Interviewer: How does a nanobody grip a mostly helical surface where charged side chains, which favor water, lie among oily ones, which avoid it? That is the problem posed by this DUF86 domain-containing protein from Methanomicrobiales.

The target sequence is: MNSRDVAYLKHILEAISYIEDFSEKIGSADELKSHPLERAGIERMLTIIGEAAKNISPDMRKEFSNLPWREITGMRDKIMHHYFGVDYEAVYETVIHDIPELKKEIAGILKELEK

The starting nanobody is: QVQLVESGGGLVQAGGSLRLSCAASGNISSIYAMGWYRQTPGSQRELVATIGYGFNGYAGNTNYVDSVKGRFTISGDNAKNTVYLQMSSLKPEDTAVYYCNLRPVFAAFGFGDNYWGQGTQVTVSS

A model of the two together, with the target as the first chain:
């Protein structure tokens, strides 16, 4: 078992907890648009998630290949390259749909590894 | 080269129902979510309903714009790469062109690989 993989998985969960905090009272993309500090925090945490995922070993990714590793790791690069065209709906949809599924899967991996 | 084909639009009396279908076909290179947006002339396209990626399929969380909650239901059939929008208790303000959308998961800030249908007209008469 690679202890660095466990650390990166825990970093992902921590970043998700910040996203949950920043988005706690945001119920739509329009509300996200009007909360620029929370949006900036969410964007930063999404970048951290993508970076942490890039550092997870190939063996771990292969073992848990049901996760969309390519899309997760690519998120960092897309955020950095598209700042002129930030789409609040895309950010909001990532937060409400993709992040909860990621949280569940990462927590499941950590639970399996701690057996 | 993904193609999205919407069907099920039309003219309906207020209080009536319609069911929209959207079938995706072609080479899909990303894991994606699907949804419905609508647009009236002179307005920006508005989210209506989306269904997120779940455990290997379209069984994840759903999201609805407030004005359709309790009236519209989004569902999916992963085996057919098809998403449905069941619309009930239709109101004149639901009149719009409805577009099917295919969104890559974790695509915050990146709509480069989004796919859209041609749209289907829904007209609700009072």
């Amino acid at each position: 078992m690679n202890s660095r993989d466990v650390a990166y998985l825990k970093h992902i969960l921590e970043a998700i907890s910040y996203i949950e905090d920043f988005s706690e009272k945001i119920g739509s993309a329009d509300e996200l648009k009007s909360h620029p500090l929370e949006r900036a925090g969410i964007e930063r945490m999404l970048t951290i998630i993508g970076e942490a995922a890039k550092n997870i070993s190939p063996d771990m990714r292969k073992e848990f290949s049901n996760l969309p590793w390519r899309e997760i790791t690519g998120m960092r690069d897309k955020i950095m390259h598209h700042y002129f065209g930030v789409d609040y709906e895309a950010v909001y949809e990532t937060v409400i749909h993709d992040i909860p599924e990621l949280k569940k899967e990462i927590a499941g991996i950590l639970k399996e590894l701690e057996k | 080269q993904v193609q999205l084909v919407e069907s099920g639009g039309g003219l309906v009396q207020a209080g009536g129902s319609l069911r929209l279908s959207c079938a995706a076909s072609g080479n899909i290179s990303s894991i994606y979510a699907m949804g419905w947006y609508r647009q009236t002339p002179g307005s920006q396209r508005e989210l209506v309903a989306t269904i997120g990626y779940g455990f290997n399929g379209y069984a994840g969380n759903t999201n609805y714009v407030d004005s359709v909650k309790g009236r519209f239901t989004i569902s999916g059939d992963n085996a057919k790469n098809t998403v449905y929008l069941q619309m009930s208790s239709l109101k004149p303000e639901d009149t719009a062109v409805y577009y099917c959308n295919l969104r890559p998961v974790f695509a915050a800030f990146g709509f480069g690989d989004n796919y859209w249908g041609q749209g289907t007209q829904v007209t609700v008469s009072s």

Designer: The structures and binding effects here are all calculated, not measured. Numbering runs sequentially along each chain, without an antibody scheme. Replacements are always in the nanobody, and each variant is compared with the parent sequence, the best design so far.

Interviewer: What does D113→R do in CDR3?

Designer: The starting design has no reliable placement on the target, so its residues have no known partners. This charge reversal is predicted to weaken binding. The placement stays uncertain, leaving the cause open.

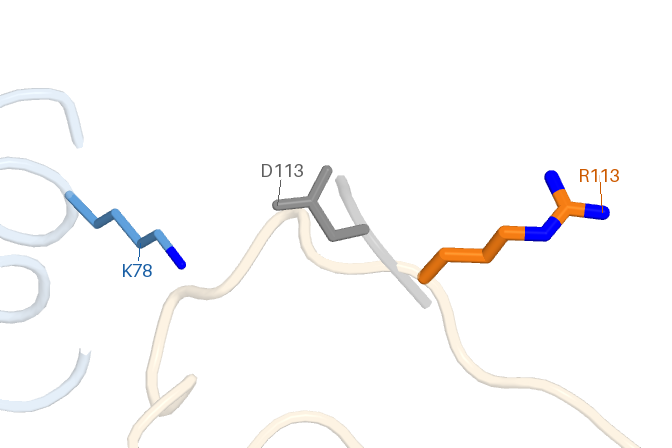
D113→R beside target K78, with the old side chain gray, the new one orange and target residues blue. These views use one predicted model apiece and draw its polar contacts as dashes; the discussion ignores those that don't recur across predictions.

Interviewer: And F109→A, in the same loop?

Designer: Predicted binding is about the same. A109 rests against target E71 and M75, but without a gain the parent sequence stays.

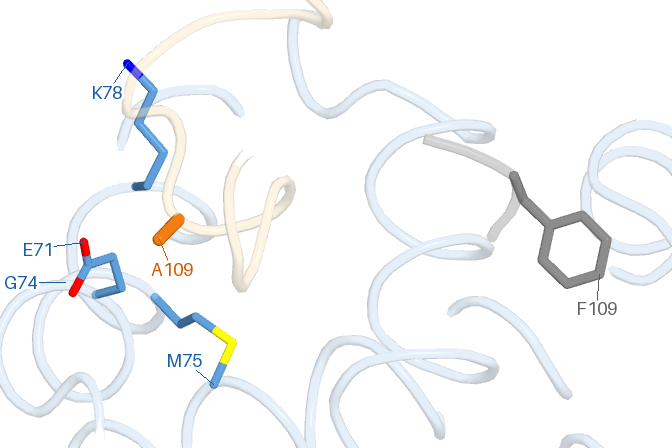
F109→A with target E71, G74, M75 and K78.

Interviewer: What about F55→N in CDR2?

Designer: Trading the ring for a polar amide is predicted to weaken binding. No dependable contacts emerge to explain it.

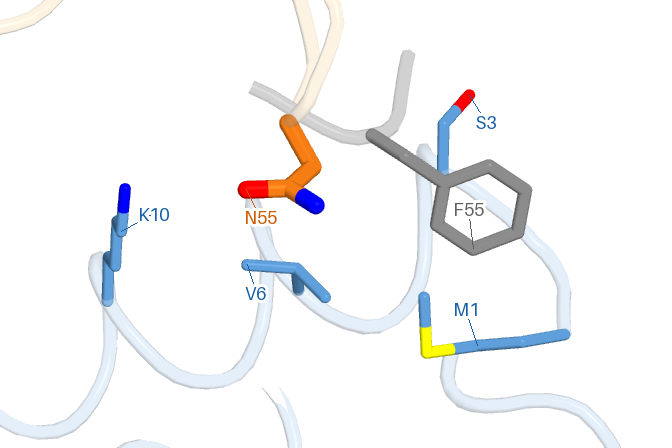
F55→N with target M1, S3, V6 and K10.

Interviewer: Suppose CDR2 takes I51→G and Y53→L, and CDR3 takes R103→K.

Designer: That variant is predicted to bind more weakly. It too lacks a settled position, and no single replacement can be blamed.

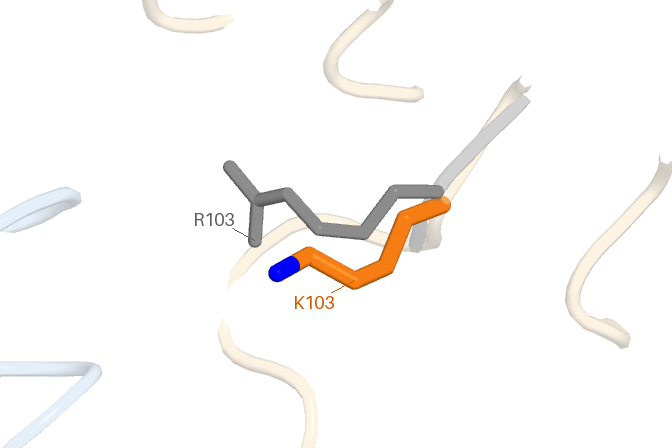
R103→K, with no target residue near enough to draw.

Interviewer: How about G54→Y in CDR2 with F109→I?

Designer: The pair is predicted to weaken binding, again with no trustworthy interface to interpret.

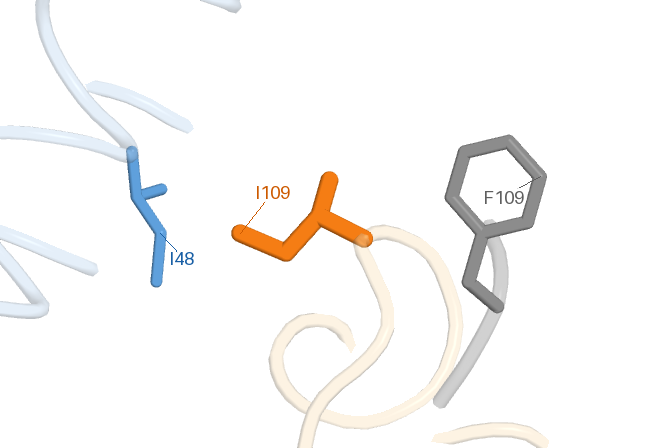
F109→I with target I48.

Interviewer: And I51→L with F111→V and N114→R in CDR3?

Designer: This variant is predicted to bind more tightly and becomes the parent sequence. It has a defined pose, with R114 lying against target E89 and forming a salt bridge to E93. L51 and V111 make no lasting contact. A positive charge plausibly suits that acidic patch, though the three replacements share the credit.

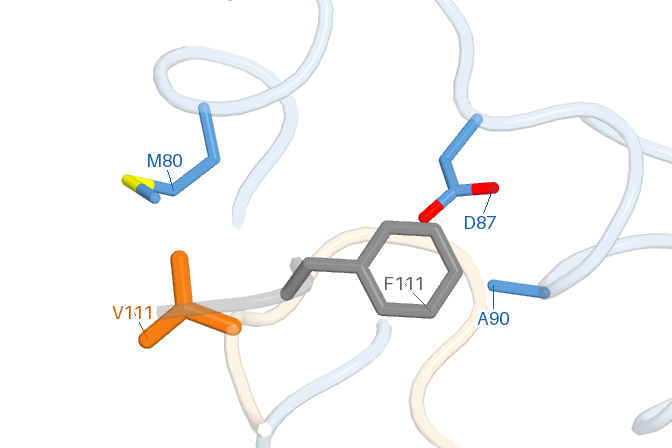
F111→V with target M80, D87 and A90.

Interviewer: What follows from F106→V, A108→G and F109→G in CDR3?

Designer: F106 touches target P68, E71, I72, M75, D98 and L102, with a backbone hydrogen bond to D98. A108 meets V91 and T94, and F109 meets E43 and L46. Shrinking all three is predicted to weaken binding greatly. The pose becomes uncertain, perhaps because packing is lost and glycines loosen the loop.

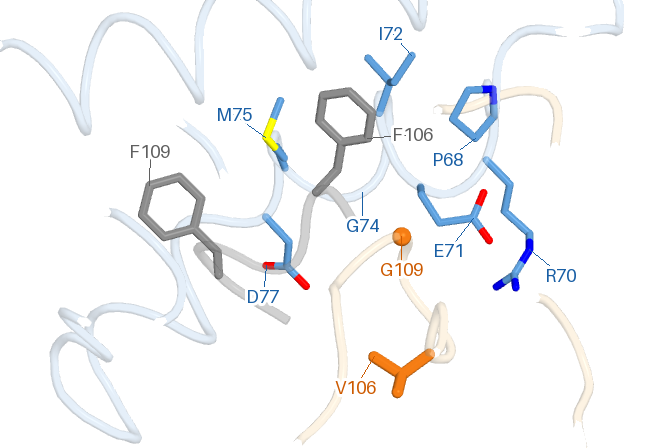
F106→V and F109→G with target P68, E71, I72 and M75.

Interviewer: What about Y58→G in CDR2 with F106→L?

Designer: Y58 rests on target N66 and L67, and F106 has the contacts just described. The pair is predicted to strengthen binding, and both carry forward. G58 has no stable partner, while L106 touches E71 and D98 and keeps the backbone bond. The nanobody shifts, losing CDR1 hydrogen bonds but bringing its F55 onto target E101 and L102. Less bulk may permit a better seating.

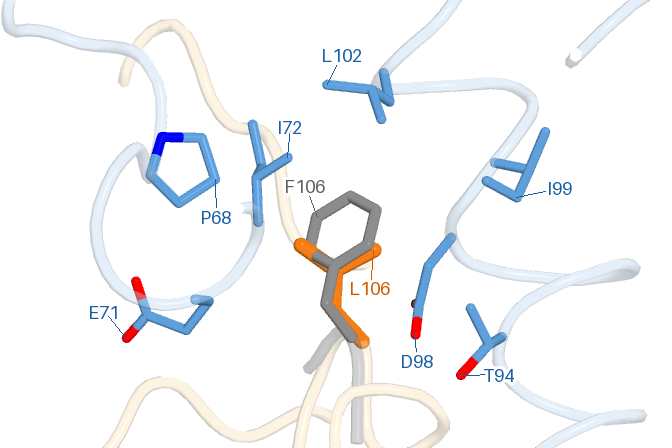
F106→L with target P68, E71, I72, D98 and L102.

Interviewer: Then G58→S, L106→S and, in CDR3, G110→F?

Designer: G58 is free of the target, L106 holds E71 and D98, and G110 grazes M80. Predicted binding hardly changes, so the parent sequence stays. In a shifted pose, F110 contacts target M75, K78, I79, A90 and T94, while S106 loses D98 and S58 finds no partner. Gains and losses may cancel.

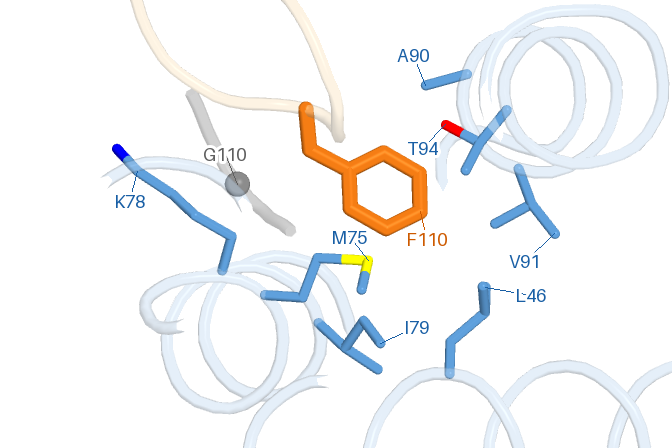
G110→F with target M75, K78, I79, A90 and T94.

Interviewer: And G110→F with its CDR3 neighbor V105→K?

Designer: V105 lies against target D98, and G110 skims M80. Again the prediction is essentially level, and neither is kept. K105 adds a salt bridge to target E101, but the pose moves and F110 rests only on E71, an acidic partner that probably offers the ring little.

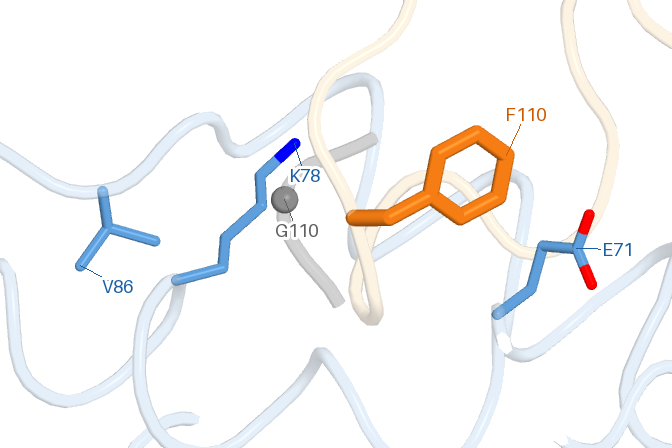
G110→F with target E71, K78 and V86.

Interviewer: What does L106→I do alone?

Designer: L106 contacts target E71 and hydrogen-bonds through its backbone to D98. The variant is predicted to bind more weakly. I106 only brushes E71, and the bond disappears as the pose shifts. The two residues are the same size, so isoleucine's branching near the backbone may be the difficulty.

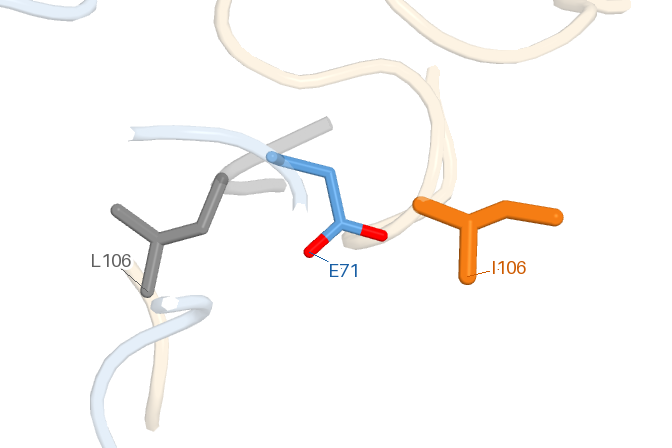
L106→I with target E71.

Interviewer: And V105→P?

Designer: V105 sits against target D98. Proline is predicted to weaken binding sharply, and no reliable pose remains. Its ring restricts the backbone and could distort the loop beside L106.

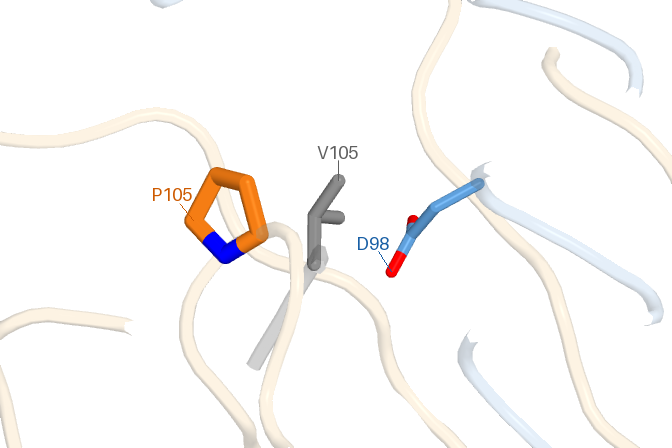
V105→P with target D98.

Interviewer: How does A107→H fare in CDR3?

Designer: A107 makes a backbone hydrogen bond to target T94. The variant is predicted to bind far more weakly and loses its defined placement. There may be no room for histidine so close to the helix.

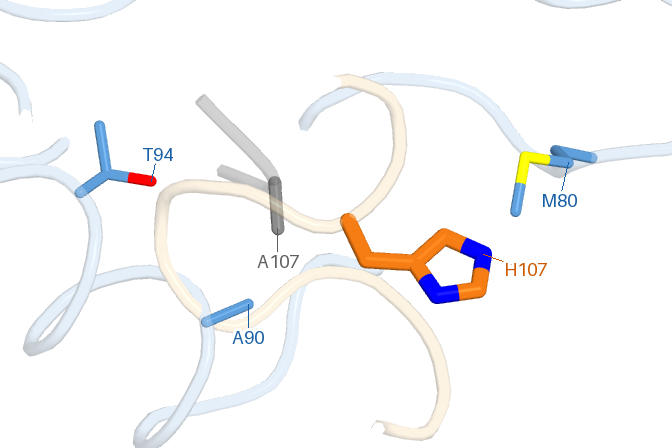
A107→H with target M80, A90 and T94.

Interviewer: What about G110→F by itself?

Designer: G110 has only its glancing contact with target M80. This replacement is predicted to strengthen binding greatly and joins the parent sequence. F110 nestles against target I79, H82 and V86, and the nanobody's N61 gains hydrogen bonds to target I96 and H97. The ring probably covers a largely nonpolar patch that glycine cannot. It sat elsewhere in the earlier combinations, suggesting that its companions masked the benefit.

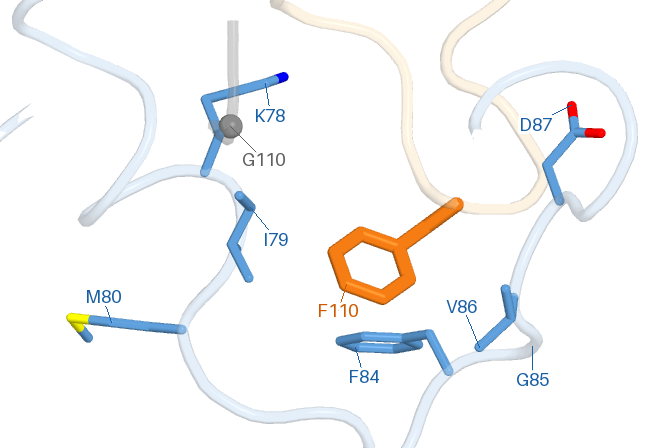
G110→F with target K78, I79, M80, F84 and V86.

Interviewer: And R103→M in CDR3?

Designer: R103 touches target A90 and forms salt bridges with E93 and D98. With methionine, the nanobody is predicted to bind much more weakly, and its pose is no longer dependable. The side chain remains long but is neutral, so the lost charge likely matters.

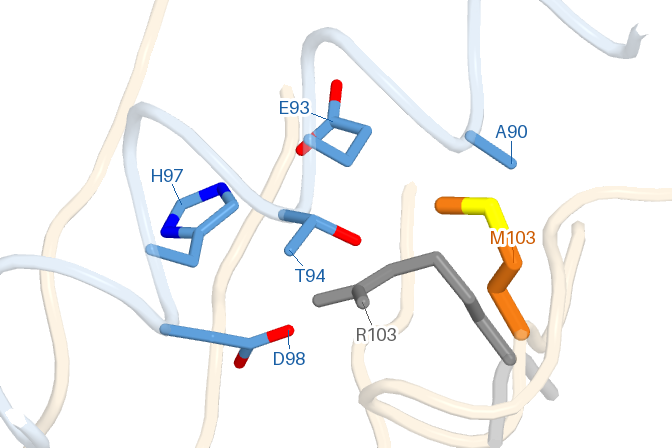
R103→M with target A90, E93, T94, H97 and D98.

Interviewer: What happens with S30→K in CDR1 and F110→L?

Designer: S30 just reaches target E71, while F110 covers I79, H82 and V86. Together they are predicted to weaken binding substantially. K30 finds no steady partner, and L110 lies on target M75, I79 and V91, with a backbone bond to T94. Leaving the ring's patch may be costly, but lysine's share is unknown.

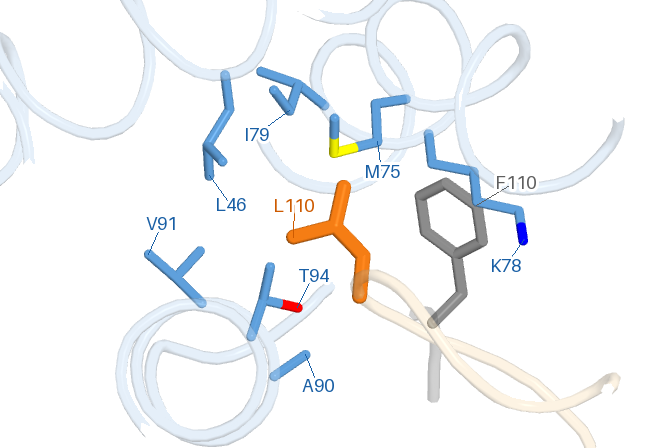
F110→L with target M75, I79, V91 and T94.

Interviewer: And N101→F with V105→L, both in CDR3?

Designer: N101 lightly touches target E93, and V105 meets D98. This variant is predicted to bind more weakly and is not kept. F101 presses on target E93 and L105 on H97 and D98, but the nanobody's T50 and N61 lose hydrogen bonds to target H97 and I96. Added bulk may displace those polar contacts.

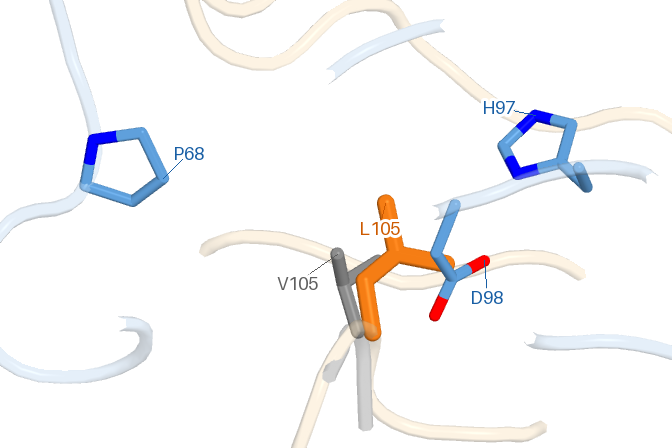
V105→L with target P68, H97 and D98.

Interviewer: Which design comes out best overall?

Designer: The one carrying I51→L, Y58→G, F106→L, G110→F, F111→V and N114→R. It has a confidently modelled interface and is predicted to bind far more tightly than the start.

Its sequence is: QVQLVESGGGLVQAGGSLRLSCAASGNISSIYAMGWYRQTPGSQRELVATLGYGFNGGAGNTNYVDSVKGRFTISGDNAKNTVYLQMSSLKPEDTAVYYCNLRPVLAAFFVGDRYWGQGTQVTVSS

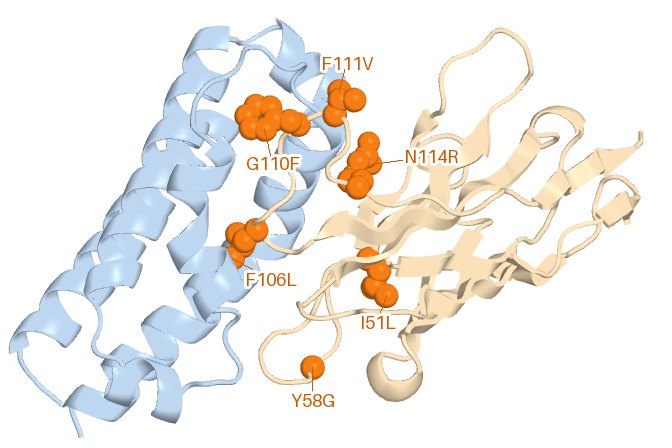
The whole final complex, with the target pale blue, the nanobody pale orange and side chains that differ from the start as orange spheres.

Interviewer: So what does this target want from a binder?

Designer: The predictions favor a CDR3 that supplies both positive charge and nonpolar bulk. R103 pairs with target E93 and D98, R114 with D87 and E93, and the nanobody's acidic D113 with target K78. F110 covers target I79, H82 and V86, while F109 spreads over L46, M75, I79 and V91. Leucine suits position 106, against target I72, M75 and D98. Outside that loop, F55 lies on target P68 and L102, and the nanobody's polar Y37, T50 and N61 supply hydrogen bonds.

The predictions argue against neutralizing position 103, proline at 105, isoleucine at 106 and a bulky histidine at 107. They also favor judging replacements in context, since the same phenylalanine can settle on different target residues when its neighbors change.